# Nanobody design against a PilT domain-containing protein

The target is a PilT domain-containing protein from Gammaproteobacteria.

Target sequence: MELLDDPTSEIYFSLASLWEIAIKSSLGKPDFDIDVEALEQGLIQVGCRMLAIELPHILKQAQYPFIHRDPFDRLLMAQAEVENVFFMTADTMILKYQKPYIIDVRSYKN

Starting nanobody, numbered sequentially along the chain: QVQLVESGGGSVQAGGSLRLSCAASGSISSFFVVGWYRQAPGKQRELVAAIISDGSTNYADFVKGRFTISRDNAKNTVYLQMNSLKPEDTAVYYCKAARGGPGPFVLISGYWGQGTQVTVSS

Predicted structure:
Amino acid sequence: MELLDDPTSEIYFSLASLWEIAIKSSLGKPDFDIDVEALEQGLIQVGCRMLAIELPHILKQAQYPFIHRDPFDRLLMAQAEVENVFFMTADTMILKYQKPYIIDVRSYKN
Amino acid sequence: QVQLVESGGGSVQAGGSLRLSCAASGSISSFFVVGWYRQAPGKQRELVAAIISDGSTNYADFVKGRFTISRDNAKNTVYLQMNSLKPEDTAVYYCKAARGGPGPFVLISGYWGQGTQVTVSS
Repeated sequence: MELLDDPTSEIYFSLASLWEIAIKSSLGKPDFDIDVEALEQGLIQVGCRMLAIELPHILKQAQYPFIHRDPFDRLLMAQAEVENVFFMTADTMILKYQKPYIIDVRSYKN
Repeated sequence: QVQLVESGGGSVQAGGSLRLSCAASGSISSFFVVGWYRQAPGKQRELVAAIISDGSTNYADFVKGRFTISRDNAKNTVYLQMNSLKPEDTAVYYCKAARGGPGPFVLISGYWGQGTQVTVSS
């Protein structure tokens, strides 16, 4: 199912993900940059919604056991829990949290 | 436009059972994931169980073993069978369905139903 064909299903991109991309871009090769502002604008134009980082997200992620070390992934997990959305991932360390809203992305097309 | 209608709520004594239904006006098989959430008064809404398009299921720890989520594509309905009910299961139960794909996007939402009240008395 394509992103733009389903107006009943909202796809979010998180500021946590954009933040992570901005960090990686600043550490990458000078000739290969990701323009995070242009990326954000493009995602909005194809119908995605931006999910801001709020204090409840920060407080929630601090409650999780330290199974996964990536703070951006833990914050995404917290955002999914607080905002009642589903978190799609293939990351086996995130899947180990066994939260009902964490969906193995490999289940989508099986 | 898709509508989701929950039914099957009501009052039951502790230890009893209820089966909730979430009927879709469109094809329920077209949704990637369907979930049951609950919200007790003054509490944050929380996911209880989810069923994914491949038939796999996820459950919250607090209801695992007592609740079963299932899908009947012929009746266009997702069910939540709730057994061994406890007073702390008292809440409004909501169905949510999403069609969004996995792509590069990791967070997806969808349509909410209107909710159905479940009351478990001691």

All structures and binding effects described here come from computation, not from laboratory measurement.

## The end of CDR3

Taken on its own, changing binder tyrosine 111 to phenylalanine appears neutral for predicted binding. Tyr111 has no steady contact with the target, while phenylalanine, which lacks the hydroxyl, rests against target Glu10. The added contact brings no evident benefit, and the starting sequence remains the working design.

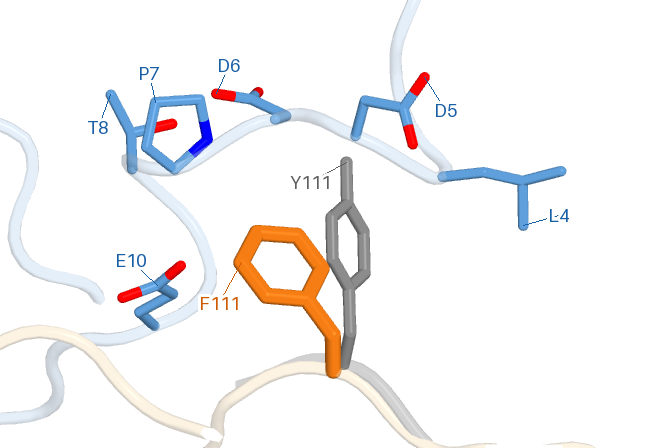
Tyrosine 111 to phenylalanine near target Thr8 and Glu10, with the old side chain gray, the new one orange and target residues blue. Only one of the repeated predictions is pictured each time, with dashes for its possible hydrogen bonds; the text goes by what most predictions agree on, which may be fewer bonds.

The tyrosine 111 to glutamate variant is predicted to bind about as tightly as the working design. Glu111 lies against target Thr8 and forms a backbone hydrogen bond with it, while binder Arg99 reaches target Ser9 and binder Arg45 leaves target Asn84. The position seems to accept either a ring or a charge, and tyrosine stays.

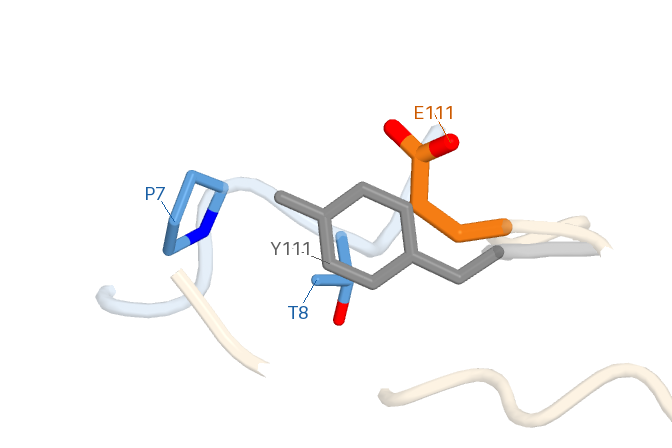
Tyrosine 111 to glutamate, with target Pro7 and Thr8.

## CDR1 and the middle of CDR3

The design changing binder phenylalanine 32 to leucine should, by prediction, bind much as the working design does. The ring touches target Met88, Ile103 and Tyr108, and leucine loses only Ile103. A smaller hydrophobic group apparently covers enough of this patch, but offers no reason to switch.

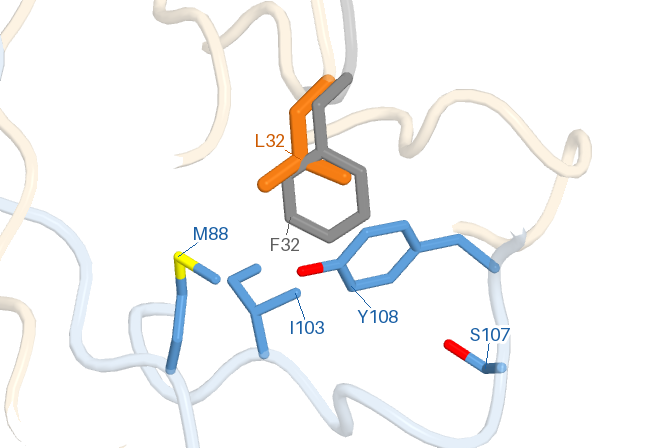
Phenylalanine 32 to leucine, with target Met88, Ile103, Ser107 and Tyr108.

The modeled complex suggests that changing binder phenylalanine 105 to glycine leaves binding about the same. Contacts with target Ile11, Leu43 and Cys48 disappear, but Gly105 makes a backbone hydrogen bond with target Met88, and binder Pro104 meets target Val105. These gains may offset the missing ring. The replacement is not kept.

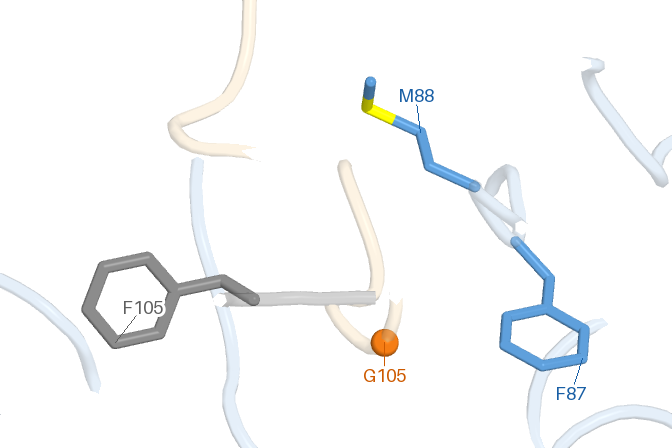
Phenylalanine 105 to glycine near target Phe87 and Met88, with the old binder laid onto the new pose.

On this prediction, changing binder leucine 107 to alanine would make binding weaker. Both residues pair their backbone with target Tyr12 and touch target Val85, but only leucine reaches target Phe87. New hydrogen bonds from binder Ser53 and Phe105 do not compensate, suggesting that hydrophobic bulk matters here. Leucine stays.

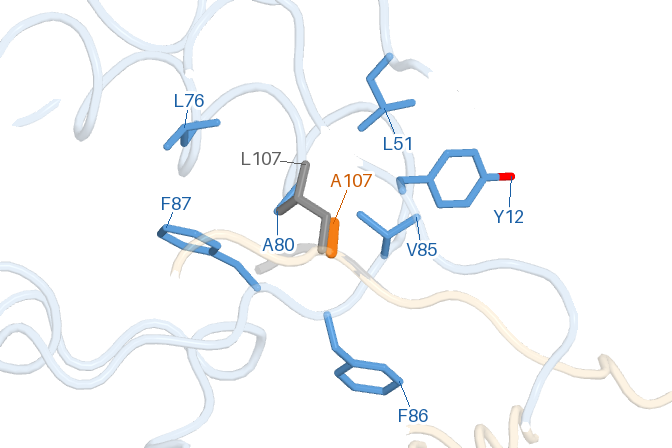
Leucine 107 to alanine, with target Tyr12, Val85 and Phe87.

## The margins of the interface

By itself, changing binder glycine 110 to alanine appears to strongly disfavor predicted binding. Gly110 only grazes target Glu10, and the variant cannot be placed on the target with confidence. The loop may need the close clearance or backbone freedom that glycine allows, so glycine is retained.

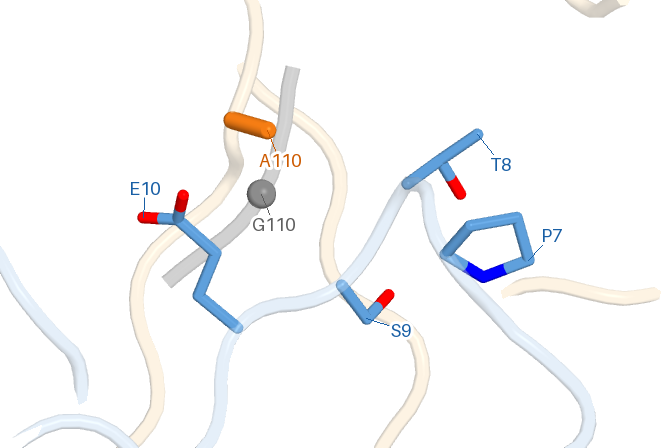
Glycine 110 to alanine near target Pro7, Thr8, Ser9 and Glu10, with the variant laid onto the earlier design's pose.

The binder's serine 30 to aspartate variant may well match the working design in predicted affinity. Neither residue makes a lasting contact with the target, so the new charge presumably faces solvent. The working design is unchanged.

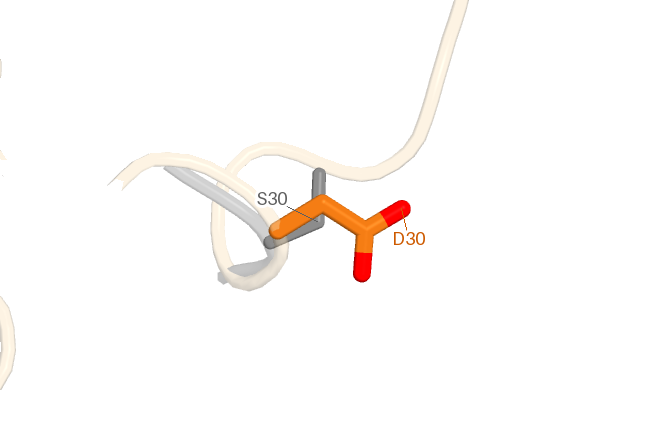
Serine 30 to aspartate, with no target residue close enough to be drawn.

## The CDR3 strand

The design changing binder isoleucine 108 to leucine is expected to bind just about as the working design does. It keeps the backbone hydrogen bond with target Phe86 and the contact with target Met88, but no longer packs against Phe86. The exact branching seems unimportant, and isoleucine stays.

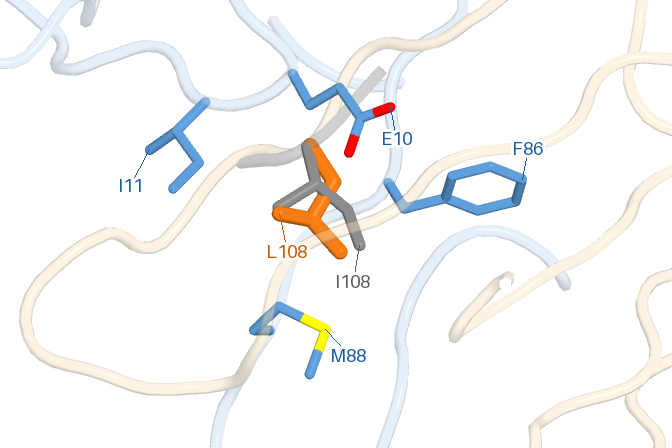
Isoleucine 108 to leucine, with target Phe86 and Met88.

The model suggests that changing binder leucine 107 to phenylalanine tightens binding. The backbone bond to target Tyr12 and the contacts with Val85 and Phe87 persist, and the ring also packs against target Tyr12, Ser14, Leu51, Leu76, Gln79 and Ala80. It appears to fill a largely hydrophobic pocket that leucine only partly occupies. Nearby, binder Phe105 gains a backbone bond with target Met88. This becomes the working design.

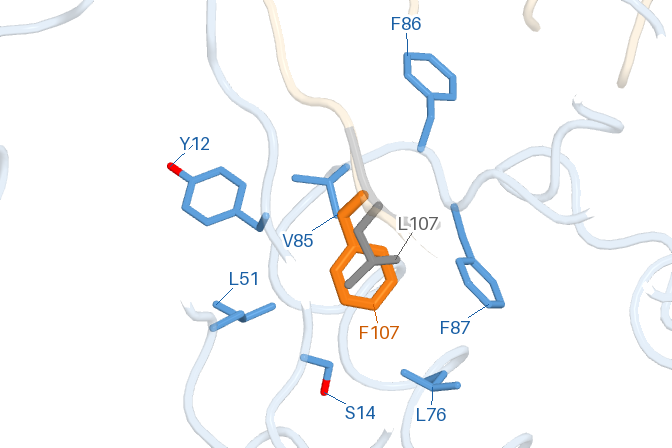
Leucine 107 to phenylalanine, with target Tyr12, Ser14, Leu51, Leu76, Val85 and Phe87.

## Around target Phe86 and Met88

Changing binder glycine 35 to methionine would, on this prediction, make binding much weaker. Gly35 just brushes target Phe86, and methionine yields no reliable model of the complex. A long side chain probably takes up the space where the target's ring sits among binder Val33, Tyr37 and Leu47. Glycine is retained.

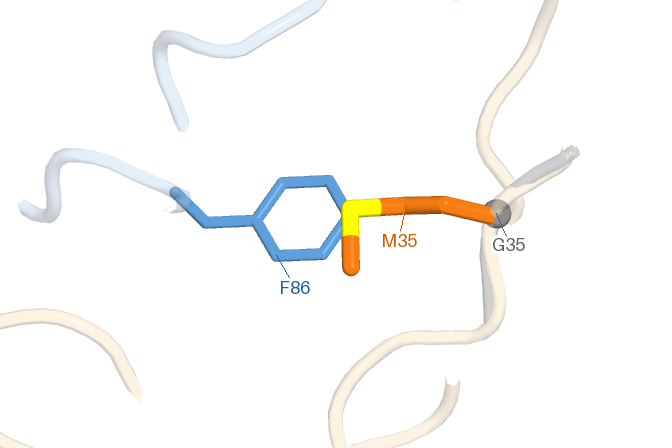
Glycine 35 to methionine near target Phe86, with the variant laid onto the earlier design's pose.

Taken alone, changing binder glycine 103 to leucine appears to favor binding in the model. Both residues merely skim target Met88 and Val105, so direct contacts do not explain the gain. Elsewhere, binder Ile52 and Ser53 engage target Ser107, and binder Ala98 meets target Phe86. Leucine may act indirectly by restricting the loop's shape. It joins Phe107 in the working design.

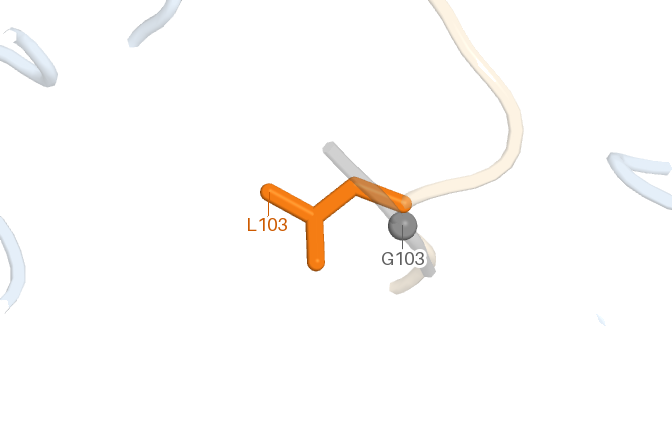
Glycine 103 to leucine, with no target residue close enough to be drawn.

The binder's alanine 98 to glutamate variant is predicted to bind far less tightly than the working design. Ala98 sits against target Phe86, whereas glutamate finds no steady partner, and binder Ala50 touches the ring instead. A carboxylate is costly to strip of water, which probably makes it a poor neighbor for this nonpolar surface. Alanine stays.

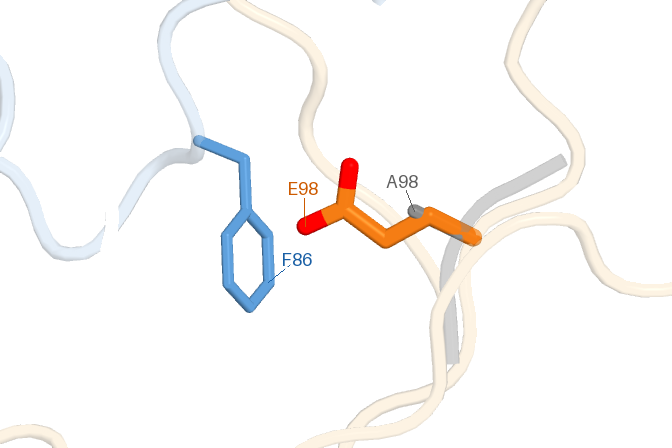
Alanine 98 to glutamate, with target Phe86.

The design changing binder phenylalanine 105 to histidine should bind more avidly, according to the model. In the working design, Phe105 now contributes only its backbone bond with target Met88. Histidine keeps this and adds a hydrogen bond to target Thr89, although binder Ile52, Ser53 and Asp54 lose contacts with target Ser107. Since glycine was neutral earlier, the benefit plausibly comes from the polar bond more than from bulk. His105 is carried forward.

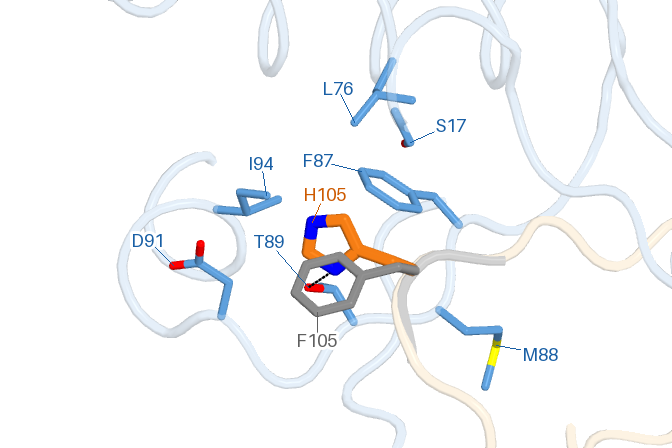
Phenylalanine 105 to histidine, with target Phe87, Met88, Thr89 and Asp91.

## The pocket and its neighbors

The modeled complex suggests that changing binder phenylalanine 107 to tryptophan greatly loosens binding. Tryptophan keeps most of the pocket contacts, loses target Ala80, adds target Phe13 and Phe86, and hydrogen-bonds to the backbone of target Leu76. The contacts alone do not explain so large a drop, though the bigger ring may strain the pocket. Phenylalanine stays.

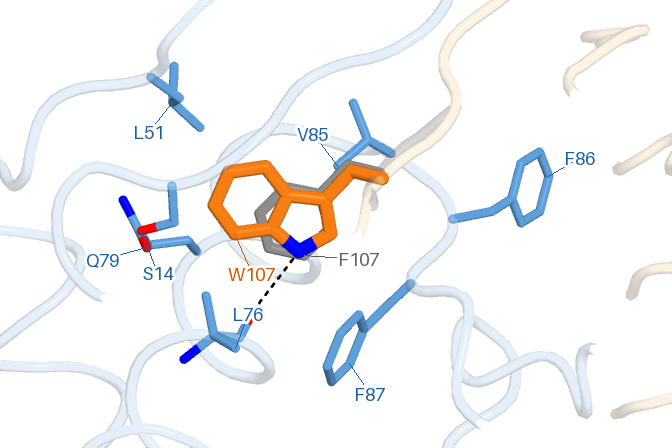
Phenylalanine 107 to tryptophan, with target Ser14, Leu51, Leu76, Gln79, Val85, Phe86 and Phe87.

On this prediction, changing binder valine 106 to serine would make binding little different. Serine gives up packing against target Ile11 and Met88 but preserves the backbone bond with Met88, and binder Val33, Ala50 and Pro104 pick up contacts elsewhere. The backbone may matter more than the side chain here. The replacement is not adopted.

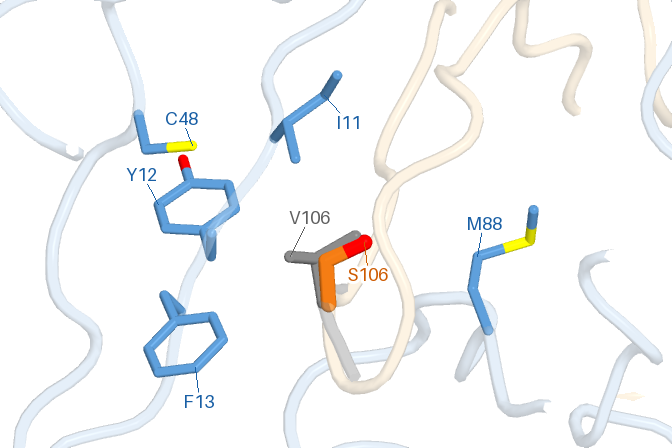
Valine 106 to serine, with target Ile11, Cys48 and Met88.

On its own, changing binder phenylalanine 107 to glycine appears to sharply disfavor predicted binding. The backbone bond with target Tyr12 survives, but all the pocket packing is gone. Alongside the alanine and tryptophan designs, this suggests a pocket that needs filling but has a size limit. Phe107 remains.

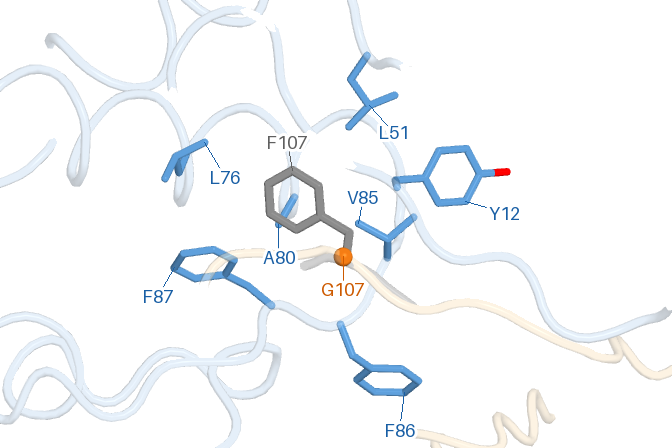
Phenylalanine 107 to glycine, with target Tyr12, Leu51, Leu76, Ala80, Val85 and Phe87.

## The patch around target Tyr108

The binder's phenylalanine 32 to tyrosine variant may well equal the working design in predicted affinity. Tyrosine keeps the contacts with target Met88, Ile103, Ser107 and Tyr108, adds Asp104 and Val105, and hydrogen-bonds to the backbones of Asp104 and Tyr108. Meanwhile, binder Tyr37 and Ile108 stop packing against target Phe86, which may cancel the gain. Phenylalanine is kept.

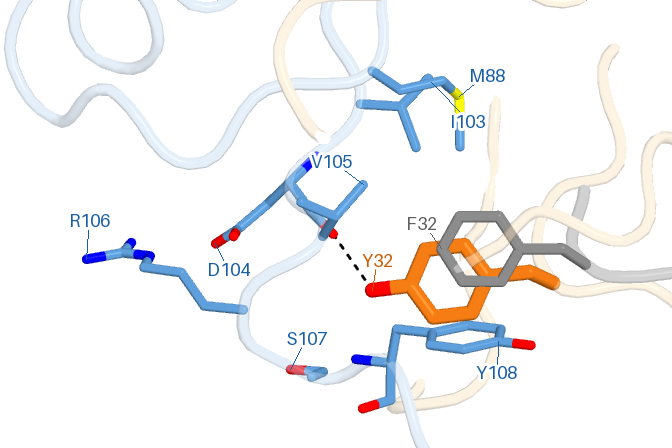
Phenylalanine 32 to tyrosine, with target Met88, Ile103, Asp104, Val105, Ser107 and Tyr108.

## What the target asks of a binder

The best design combines glycine 103 to leucine, phenylalanine 105 to histidine and leucine 107 to phenylalanine. Its interface is modeled with confidence, and it is predicted to bind far better than the starting nanobody.

Final sequence: QVQLVESGGGSVQAGGSLRLSCAASGSISSFFVVGWYRQAPGKQRELVAAIISDGSTNYADFVKGRFTISRDNAKNTVYLQMNSLKPEDTAVYYCKAARGGPLPHVFISGYWGQGTQVTVSS

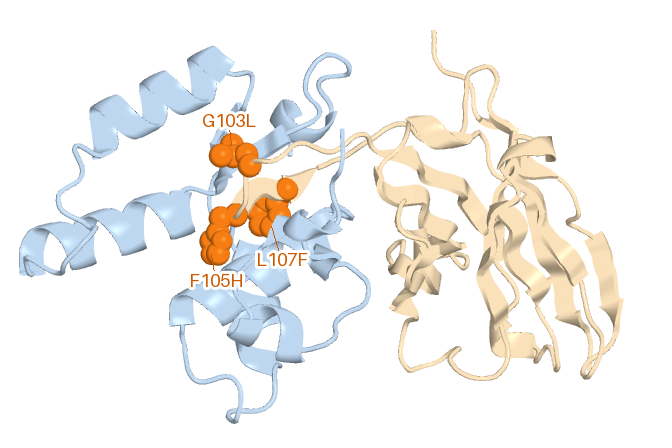
The final complex, with the target pale blue, the binder pale orange and the side chains that differ from the start as orange spheres.

The predictions favor a CDR3 whose residues 105 to 109 pair their backbone with target Glu10, Tyr12, Phe86 and Met88. Binder position 107 anchors this stretch, and phenylalanine suits the pocket around target Leu51, Leu76 and Phe87 best among the residues tried. Histidine is favored at binder position 105, where it can bond to target Thr89, and leucine at 103, for less certain reasons.

Binder position 32 accepts leucine or an aromatic ring over target Met88 and Tyr108, and positions 30, 106, 108 and 111 tolerate the replacements tried. Binder Tyr37, Leu47, Asp54, Asn58 and Lys96 also contact the target, though their importance is untested.

The predictions favor keeping glycine at binder positions 35 and 110 and a small nonpolar residue at 98. They argue against placing bulk or charge beside target Phe86, and against either emptying or overfilling the pocket that holds binder Phe107.